# A nanobody against a transcriptional regulator from Oxalobacteraceae

How do you grip a surface that is part grease and part charge? That was the problem at this site on a transcriptional regulator from Oxalobacteraceae. Helical leucines and small loop residues offered a nonpolar patch, but arginine, lysine and glutamate lay around it, and burying a charge without a partner is costly.

Here is the target: MYSYKFDFKLPRMETSIEKACRLLGGQTELADKVGVTPQAVQQWVARKSAPAERCLAIEDATGGAVSRFDLRPDIYGQPA

And here is the starting nanobody: EVQLVESGGGLVQAGGSLRLSCVASGIDVSDNDLAWYRQPPGNERDWVATIHGDILIYADSVKGRFTVSRDNAKNTLYLQMNSLEPEDTATYYCWDLNNDIWGQGTLVTVSS

Predicted complex (target, then binder):
């Protein structure tokens, strides 16, 4: 029974900020649309969290594909 | 196996129009996130547009001139390019964001 090796590599879930970057062609393009530096977006990706004051701009940049409710459910809750 | 094949590129005069096609196999265009990118000669690849469900997102440089659409029956993504400028000269690629698969590209040359 030793022949089975369990590789416990869980699928990595894409965060909402990562999805926003992916849909917009990268961190630099998201930064340009929101009006911040690419380094700020890189920090958001690393933290897996966008600042509350940027959520509406990110939502607008993605045409609603990534909403403020996706970005900060701790602040905005779920949409009614 | 996922494959994307672009076509419809060619030589067009400034102010003209062109429609590019990206025919997919191994995926349904209705179920995947797809994008158009372009690579101008001697430059890095630039994002052009993304389709996510019914949401269309465009780079600022093409907004109002380019339109993305799809035909699910033909499993094809389109890029309608209007009011073309010489700066739009590039090889155009479609990309399946879910599978990280690129097409081989189609060359668009816009003459002044």
């Amino acid at each position: 029974m030793y022949s089975y090796k369990f590789d416990f590599k869980l699928p990595r879930m894409e965060t909402s900020i990562e999805k926003a970057c992916r849909l917009l062609g990268g961190q630099t393009e998201l930064a340009d649309k929101v009006g911040v530096t690419p380094q700020a977006v890189q920090q958001w990706v690393a933290r897996k969290s966008a600042p509350a004051e940027r959520c509406l701009a990110i939502e607008d940049a993605t045409g609603g594909a990534v909403s403020r409710f996706d970005l900060r459910p701790d602040i905005y809750g779920q949409p009614a | 196996e996922v494959q994307l094949v672009e076509s419809g590129g060619g030589l067009v005069q400034a102010g003209g129009s062109l429609r590019l096609s990206c025919v997919a196999s191994g995926i349904d265009v209705s179920d995947n996130d797809l994008a158009w990118y372009r690579q101008p000669p001697g430059n890095e690849r630039d994002w052009v547009a993304t389709i996510h469900g019914d949401i269309l997102i465009y780079a600022d440089s093409v907004k109002g001139r380019f339109t993305v659409s799809r035909d699910n029956a033909k499993n094809t993504l389109y890029l309608q390019m209007n009011s073309l400028e010489p700066e739009d000269t590039a090889t155009y690629y479609c990309w399946d964001l879910n599978n990280d698969i690129w097409g081989q590209g189609t060359l668009v040359t816009v003459s002044s």

Residues are numbered sequentially along each chain, without an antibody scheme. Every structure and outcome you will meet was computed, and none was checked by experiment.

In the starting model, the nanobody's CDR2 covered the patch. Thr50 hydrogen-bonded to the backbone of target Leu23, while His52, Ile55 and Ile57 lay across target Leu23, Leu24, Thr62, Gly63 and Ala65. To one side, binder Asp33 and Leu97 met target Arg22. To the other, binder Trp47, Tyr58 and Asp60 engaged target Lys33. Each variant was made from the running best and compared with it.

## p.Asp33Ser + p.Leu97Arg

Our first variant, p.Asp33Ser + p.Leu97Arg, was a large predicted loss. Binder Asp33, in CDR1, had formed a salt bridge with target Arg22 and touched Leu23, while Leu97, in CDR3, had rested against that same arginine. The variant could not be placed reliably. Removing an acid and adding a base near an arginine plausibly invited repulsion, though the mutations could not be judged separately.

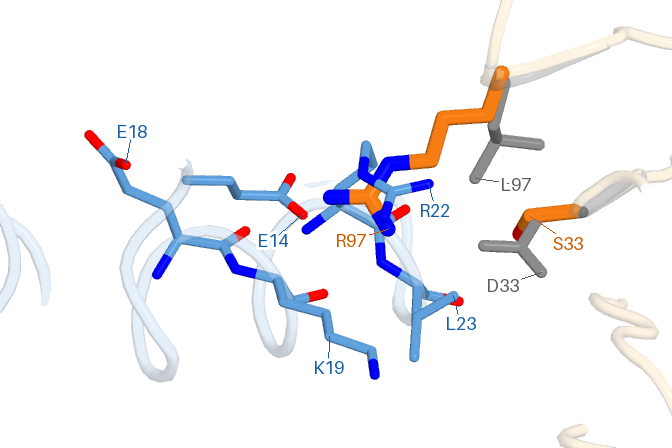
The p.Asp33Ser + p.Leu97Arg variant is overlaid on the earlier pose, with old side chains gray, new ones orange, and target residues, including Arg22 and Leu23, blue. The close-ups each come from a single predicted structure, whose polar contacts are dashed; the discussion ignores those that don't recur across predictions.

## p.His52Phe

In CDR2, p.His52Phe ranked far lower. The histidine had lain against target Leu23 and Ala65, and with phenylalanine no dependable pose emerged. You might expect a greasier ring to suit those neighbors, but perhaps histidine's smaller size or its nitrogens mattered.

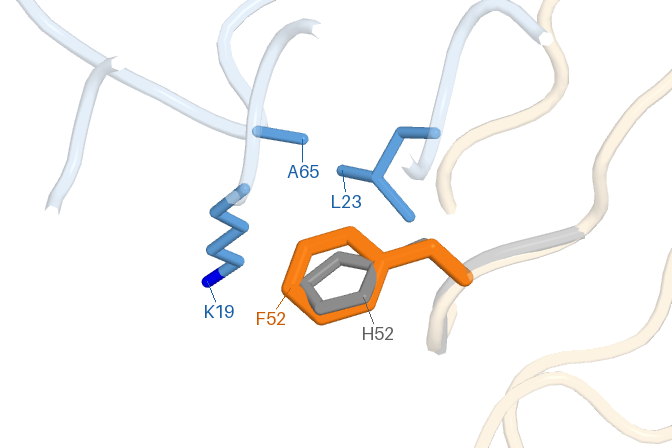
Here p.His52Phe is superimposed on the earlier pose near target Lys19, Leu23 and Ala65.

## p.His52Asp

At the same position, p.His52Asp was predicted to be very harmful. Again the binding arrangement became uncertain. Aspartate offers little surface for target Leu23 and Ala65 and is costly to shield from water. With both a nonpolar ring and a small acid faring badly, I would infer a need for histidine's particular blend of shape and polarity.

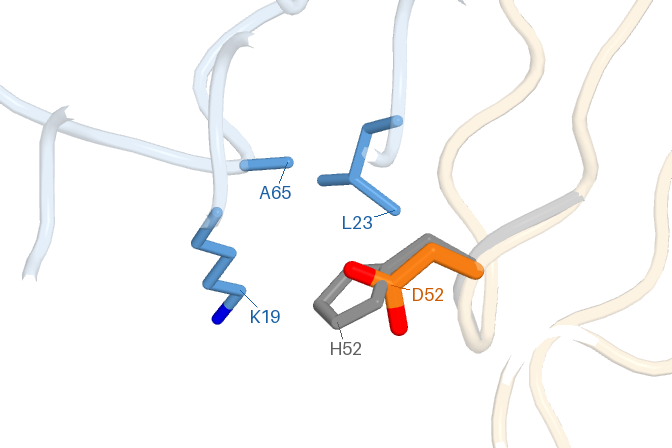
The p.His52Asp variant is set on the earlier pose beside target Lys19, Leu23 and Ala65.

## p.Leu97Phe

Over in CDR3, p.Leu97Phe was predicted to be harmless, ranking about level with the start. Phenylalanine leaned on target Arg22 just as leucine had. Arginine's hydrocarbon stem and flat tip can accept either kind of side chain, but the ring brought no evident advantage, so leucine stayed.

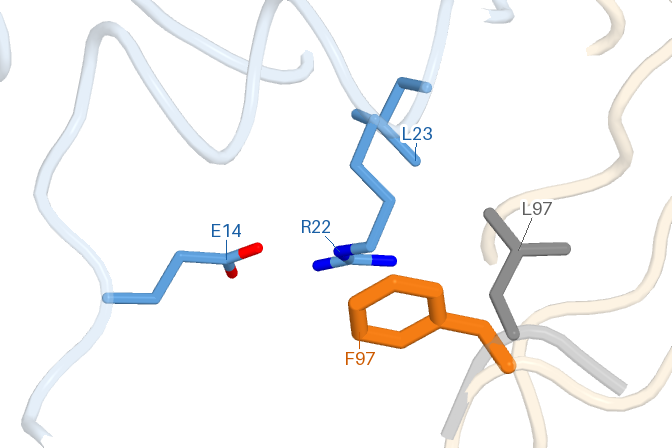
This view shows p.Leu97Phe with target Glu14, Arg22 and Leu23.

## p.Ile57Leu

The CDR2 mutation p.Ile57Leu gave a predicted gain. Isoleucine had touched target Leu24 and Thr62; leucine kept both and also reached Leu23. These side chains are isomers, but leucine branches one carbon farther from the backbone, which probably let it fit the nonpolar patch more fully. This became the running best.

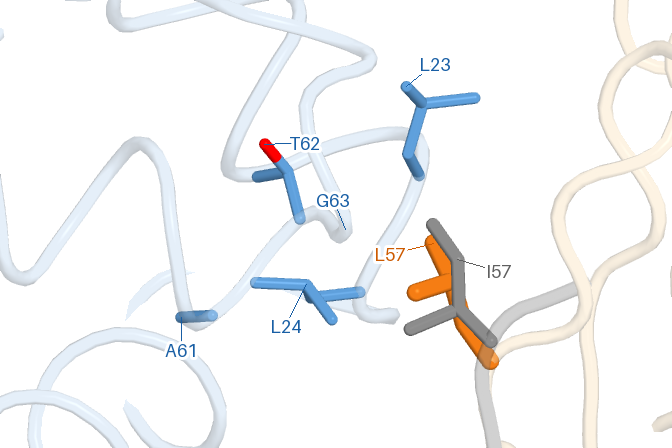
The p.Ile57Leu mutation appears among target Leu23, Leu24 and Thr62.

## p.Asn98Asp

Next, p.Asn98Asp was computed to be favorable. Neither asparagine nor aspartate at this CDR3 position made a persistent contact with the target, so direct interactions did not explain the result. A negative charge may have helped at a distance, given the basic residues around the site. Asp98 was carried forward alongside Leu57.

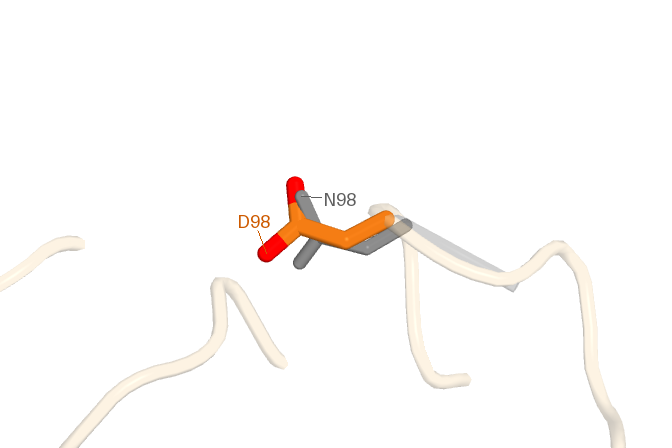
The p.Asn98Asp mutation is shown with no target residue near enough to draw.

## p.Asp33Tyr

Back in CDR1, p.Asp33Tyr produced a large predicted loss. In the running best at this stage, Asp33 only grazed target Leu23, yet tyrosine left the complex without a trustworthy pose. A bulky ring may have crowded the interface, or the acid may have mattered near target Arg22 even without a salt bridge.

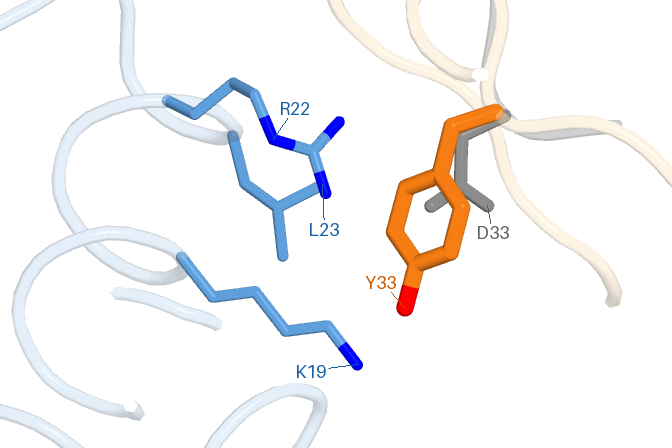
Here p.Asp33Tyr is overlaid on the earlier pose by target Lys19, Arg22 and Leu23.

## p.Leu97His

With p.Leu97His, the design ranked lower. Binder Leu97 had by now been touching both target Arg22 and Leu23. Histidine stayed against the arginine and added a hydrogen bond to it, but gave up Leu23. An exposed hydrogen bond competes with water, and this one apparently did not repay the lost nonpolar contact.

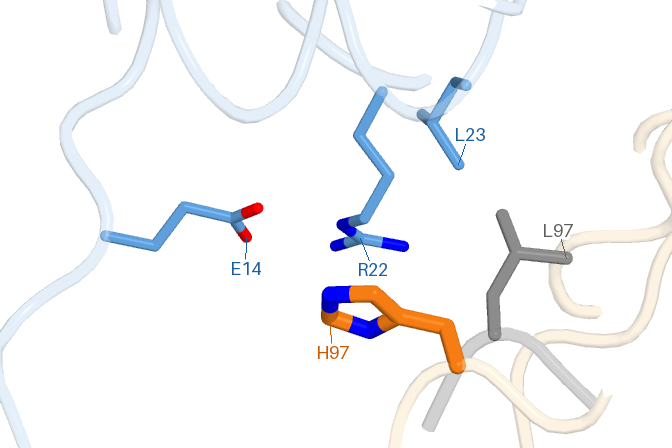
The p.Leu97His mutation is drawn with target Glu14, Arg22 and Leu23.

## p.Asp100Asn + p.Ile101Ser

The CDR3 pair p.Asp100Asn + p.Ile101Ser was predicted to be helpful. Neither position held a lasting target contact, before or after. What changed was nearby: binder Asp98 now formed a salt bridge with target Arg22. Removing a neighboring charge and a hydrophobic side chain may have let the loop settle differently, but I cannot credit either mutation alone. Both joined the running best.

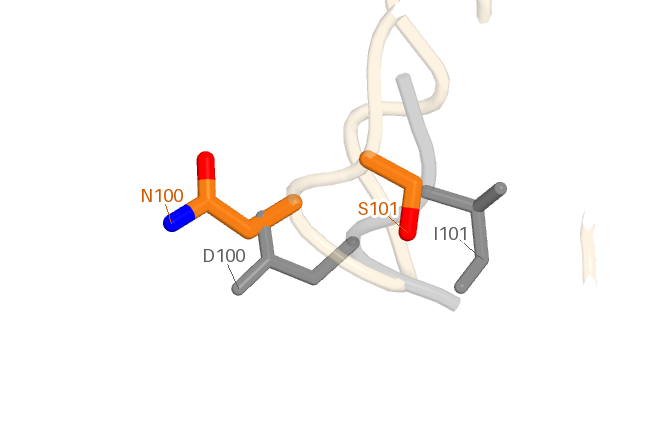
This close-up shows p.Asp100Asn + p.Ile101Ser, with no target residue within drawing range.

## p.Ile55Val + p.Leu97Ile

Together, p.Ile55Val + p.Leu97Ile ranked far lower. Binder Val55, in CDR2, still met target Gly63 and Ala65, and Ile97 still met Arg22. A close approach between like charges, binder Asp60 and target Glu29, even disappeared. The contacts therefore did not explain the drop, although a shorter side chain and a shifted branch could each have loosened the fit.

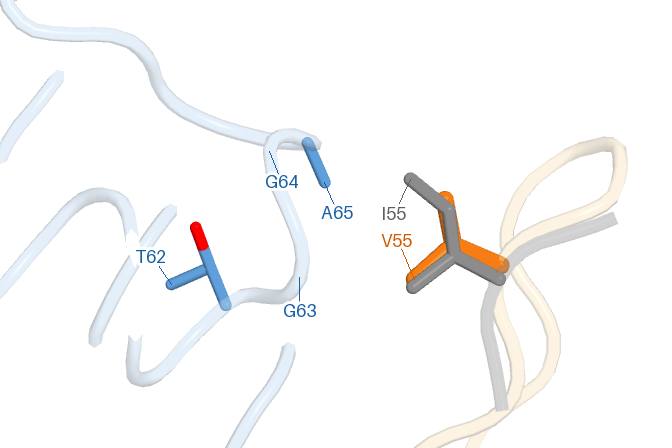
The p.Ile55Val mutation is shown beside target Thr62, Gly63, Gly64 and Ala65.

## p.Leu57Ile + p.Leu97Val

The combination p.Leu57Ile + p.Leu97Val was computed to be strongly unfavorable. Binder Leu57 had covered target Leu23, Leu24 and Thr62, and Leu97 had lain along Arg22; afterward, no convincing pose was found. Both replacements branch right next to the backbone and may have lacked leucine's reach, though their individual shares were unresolved.

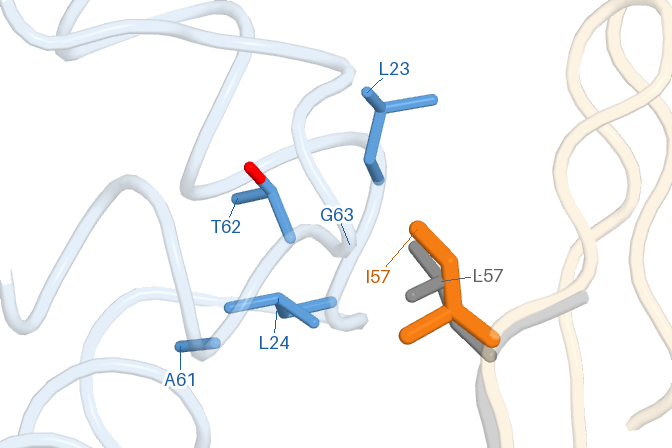
Here p.Leu57Ile is seen with target Leu23, Leu24 and Thr62.

## p.Ala59Leu + p.Asp98Ile

A predicted loss followed p.Ala59Leu + p.Asp98Ile. In CDR2, alanine had just brushed target Glu29, and the larger leucine found no regular partner. In CDR3, Ile98 only skimmed target Arg22, where aspartate had made a salt bridge. Losing that charge pair was the likeliest cause, but Leu59 may have contributed.

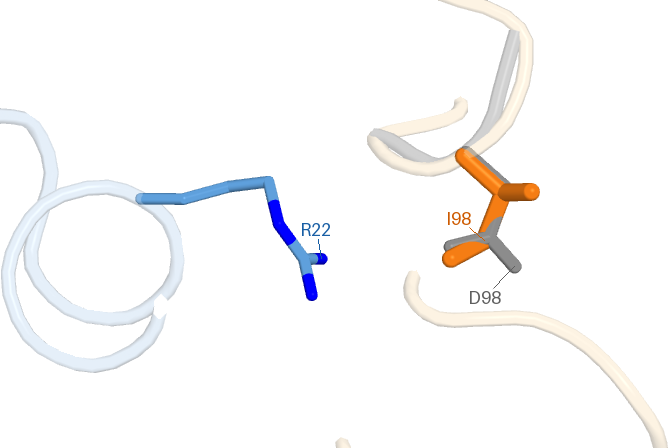
The p.Asp98Ile mutation is shown near target Arg22, with the old binder laid onto the new pose.

## p.Leu97Asp

On its own, p.Leu97Asp was predicted to be very harmful. Like leucine, the aspartate touched target Arg22, and it added salt bridges to Arg22 and Arg12, plus a backbone hydrogen bond with Arg12. But look at the cost: binder Asp98 lost its bridge to Arg22, and Asp33 left target Leu23. Binder Asp60 also parted from target Glu29. I would infer that the new acid competed with its neighbor and shifted the whole interface.

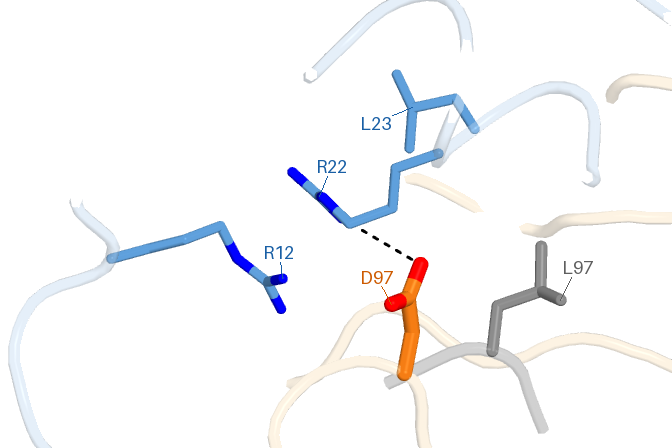
This view places p.Leu97Asp among target Arg12, Arg22 and Leu23.

## p.Leu57Ile + p.Asn100Asp

Restoring two starting residues, p.Leu57Ile + p.Asn100Asp ranked lower. Binder Ile57 kept target Leu24 and Thr62 but no longer reached Leu23, while position 100 made no sustained contact in either form. The missing Leu23 contact offered the simplest explanation, though this pair could not establish it.

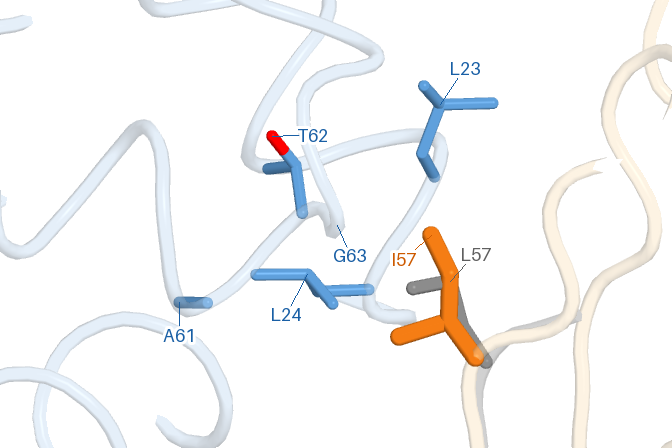
The p.Leu57Ile mutation of this pair is drawn against target Leu23, Leu24 and Thr62.

## p.Leu57Ile

Taken alone, p.Leu57Ile was a large predicted loss. Isoleucine again held target Leu24 and Thr62 and let go of Leu23, and relief of the close approach between binder Asp60 and target Glu29 did not compensate. This isolated the value of leucine. Notice that the drop was milder when Asp100 came along, which cautions us against crediting Asn100 for the earlier gain.

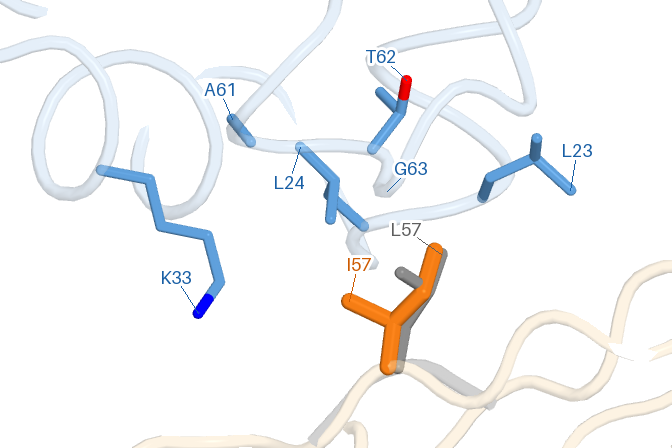
The single mutation p.Leu57Ile appears with target Leu23, Leu24, Lys33 and Thr62.

## p.Leu57Gln

The polar replacement p.Leu57Gln was computed to be highly unfavorable. Where leucine had nestled among target Leu23, Leu24 and Thr62, glutamine yielded no reliable complex. It had the length, but its amide needs hydrogen-bond partners, which this largely nonpolar spot probably could not supply.

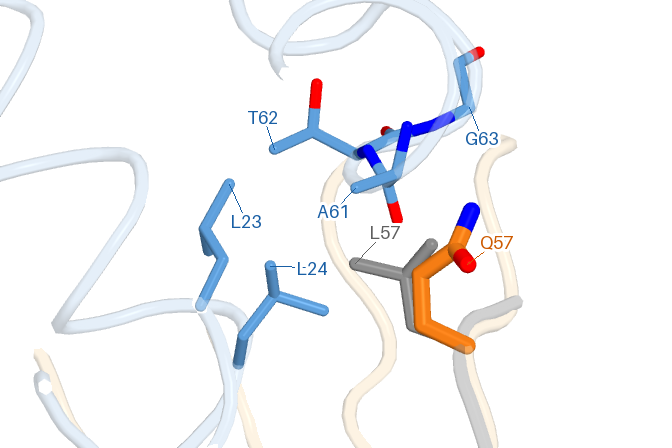
Here p.Leu57Gln is superimposed on the earlier pose near target Leu23, Leu24 and Thr62.

## p.Leu97Phe

Made on the current running best, p.Leu97Phe ranked far lower. The ring took over leucine's contact with target Arg22, but binder Asp98 lost its salt bridge to that arginine. Remember that this mutation had been neutral in the starting design, which had no such bridge. Its bulk apparently became a liability once a neighbor also needed access to Arg22.

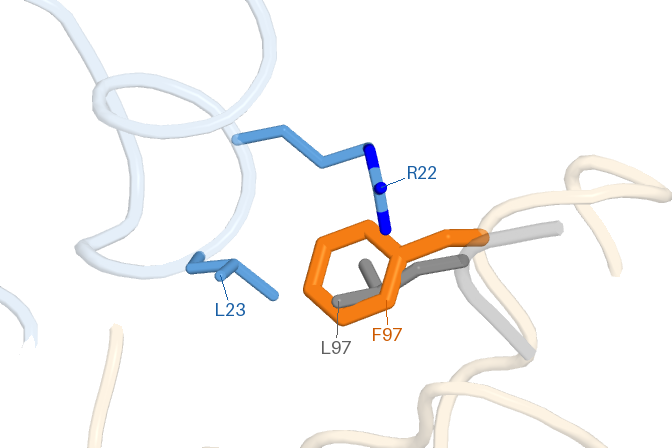
The p.Leu97Phe mutation is shown alongside target Arg22 and Leu23.

## p.Leu97Gly

Removing the side chain with p.Leu97Gly brought a large predicted loss. Leucine's contact with target Arg22 had no substitute, and the nanobody could not be positioned with any certainty. Glycine also frees the backbone, so it may have both left a gap and loosened CDR3.

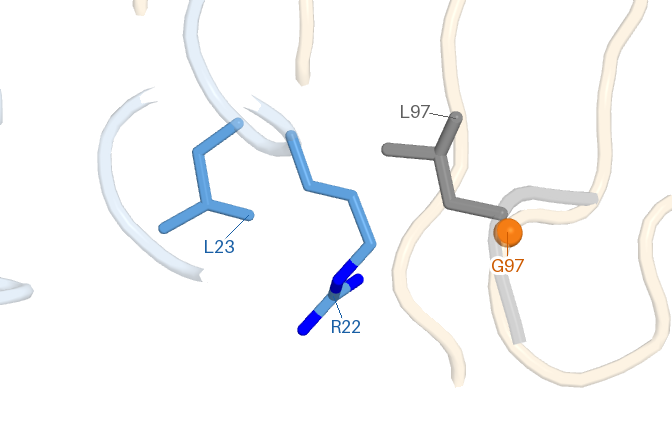
The p.Leu97Gly variant is overlaid on the earlier pose beside target Arg22 and Leu23.

## The resulting design

The overall best carried p.Ile57Leu + p.Asn98Asp + p.Asp100Asn + p.Ile101Ser. It ranked far higher than the start, and its predicted interface was moderately confident.

Here is its sequence: EVQLVESGGGLVQAGGSLRLSCVASGIDVSDNDLAWYRQPPGNERDWVATIHGDILLYADSVKGRFTVSRDNAKNTLYLQMNSLEPEDTATYYCWDLDNNSWGQGTLVTVSS

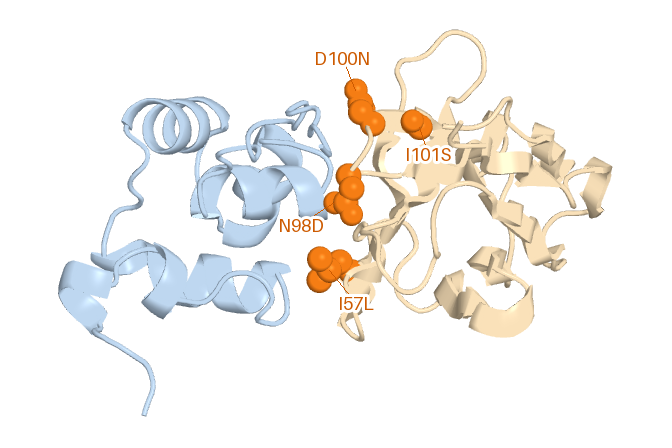
The whole final complex is shown with the target pale blue, the binder pale orange and the side chains that differ from the start as orange spheres.

## What this target wants from a binder

So what should you take away? The predictions favored close nonpolar coverage of target Leu23 and its surroundings. Binder position 57 did best with leucine, which spanned Leu23, Leu24 and Thr62. Histidine was preferred at 52, against Leu23 and Ala65. Ile55 covered Gly63 and Ala65, though its only replacement came with another mutation.

Around target Arg22, the predictions favored a division of labor: leucine at binder position 97 for nonpolar contact, and aspartates at 33 and 98 for salt bridges. Asn100 and Ser101 helped as a pair, apparently indirectly.

The rest of the modelled interface was never varied. Binder Thr50 hydrogen-bonded to the backbone of target Leu23, and framework Trp47 lay over Leu24, Gly25, Glu29 and Lys33. Target Lys33 also made a backbone hydrogen bond with binder Tyr58 and a salt bridge with Asp60, which remained close to the like charge of target Glu29.

As for what to avoid, the predictions went against isoleucine or glutamine at binder position 57, phenylalanine or aspartate at 52, and tyrosine at 33. At 97, they disfavored glycine, polar or charged side chains and, once Asp98 had paired with the arginine, an aromatic ring. At this site, a new polar contact was no bargain in the models when it came at the expense of the existing fit.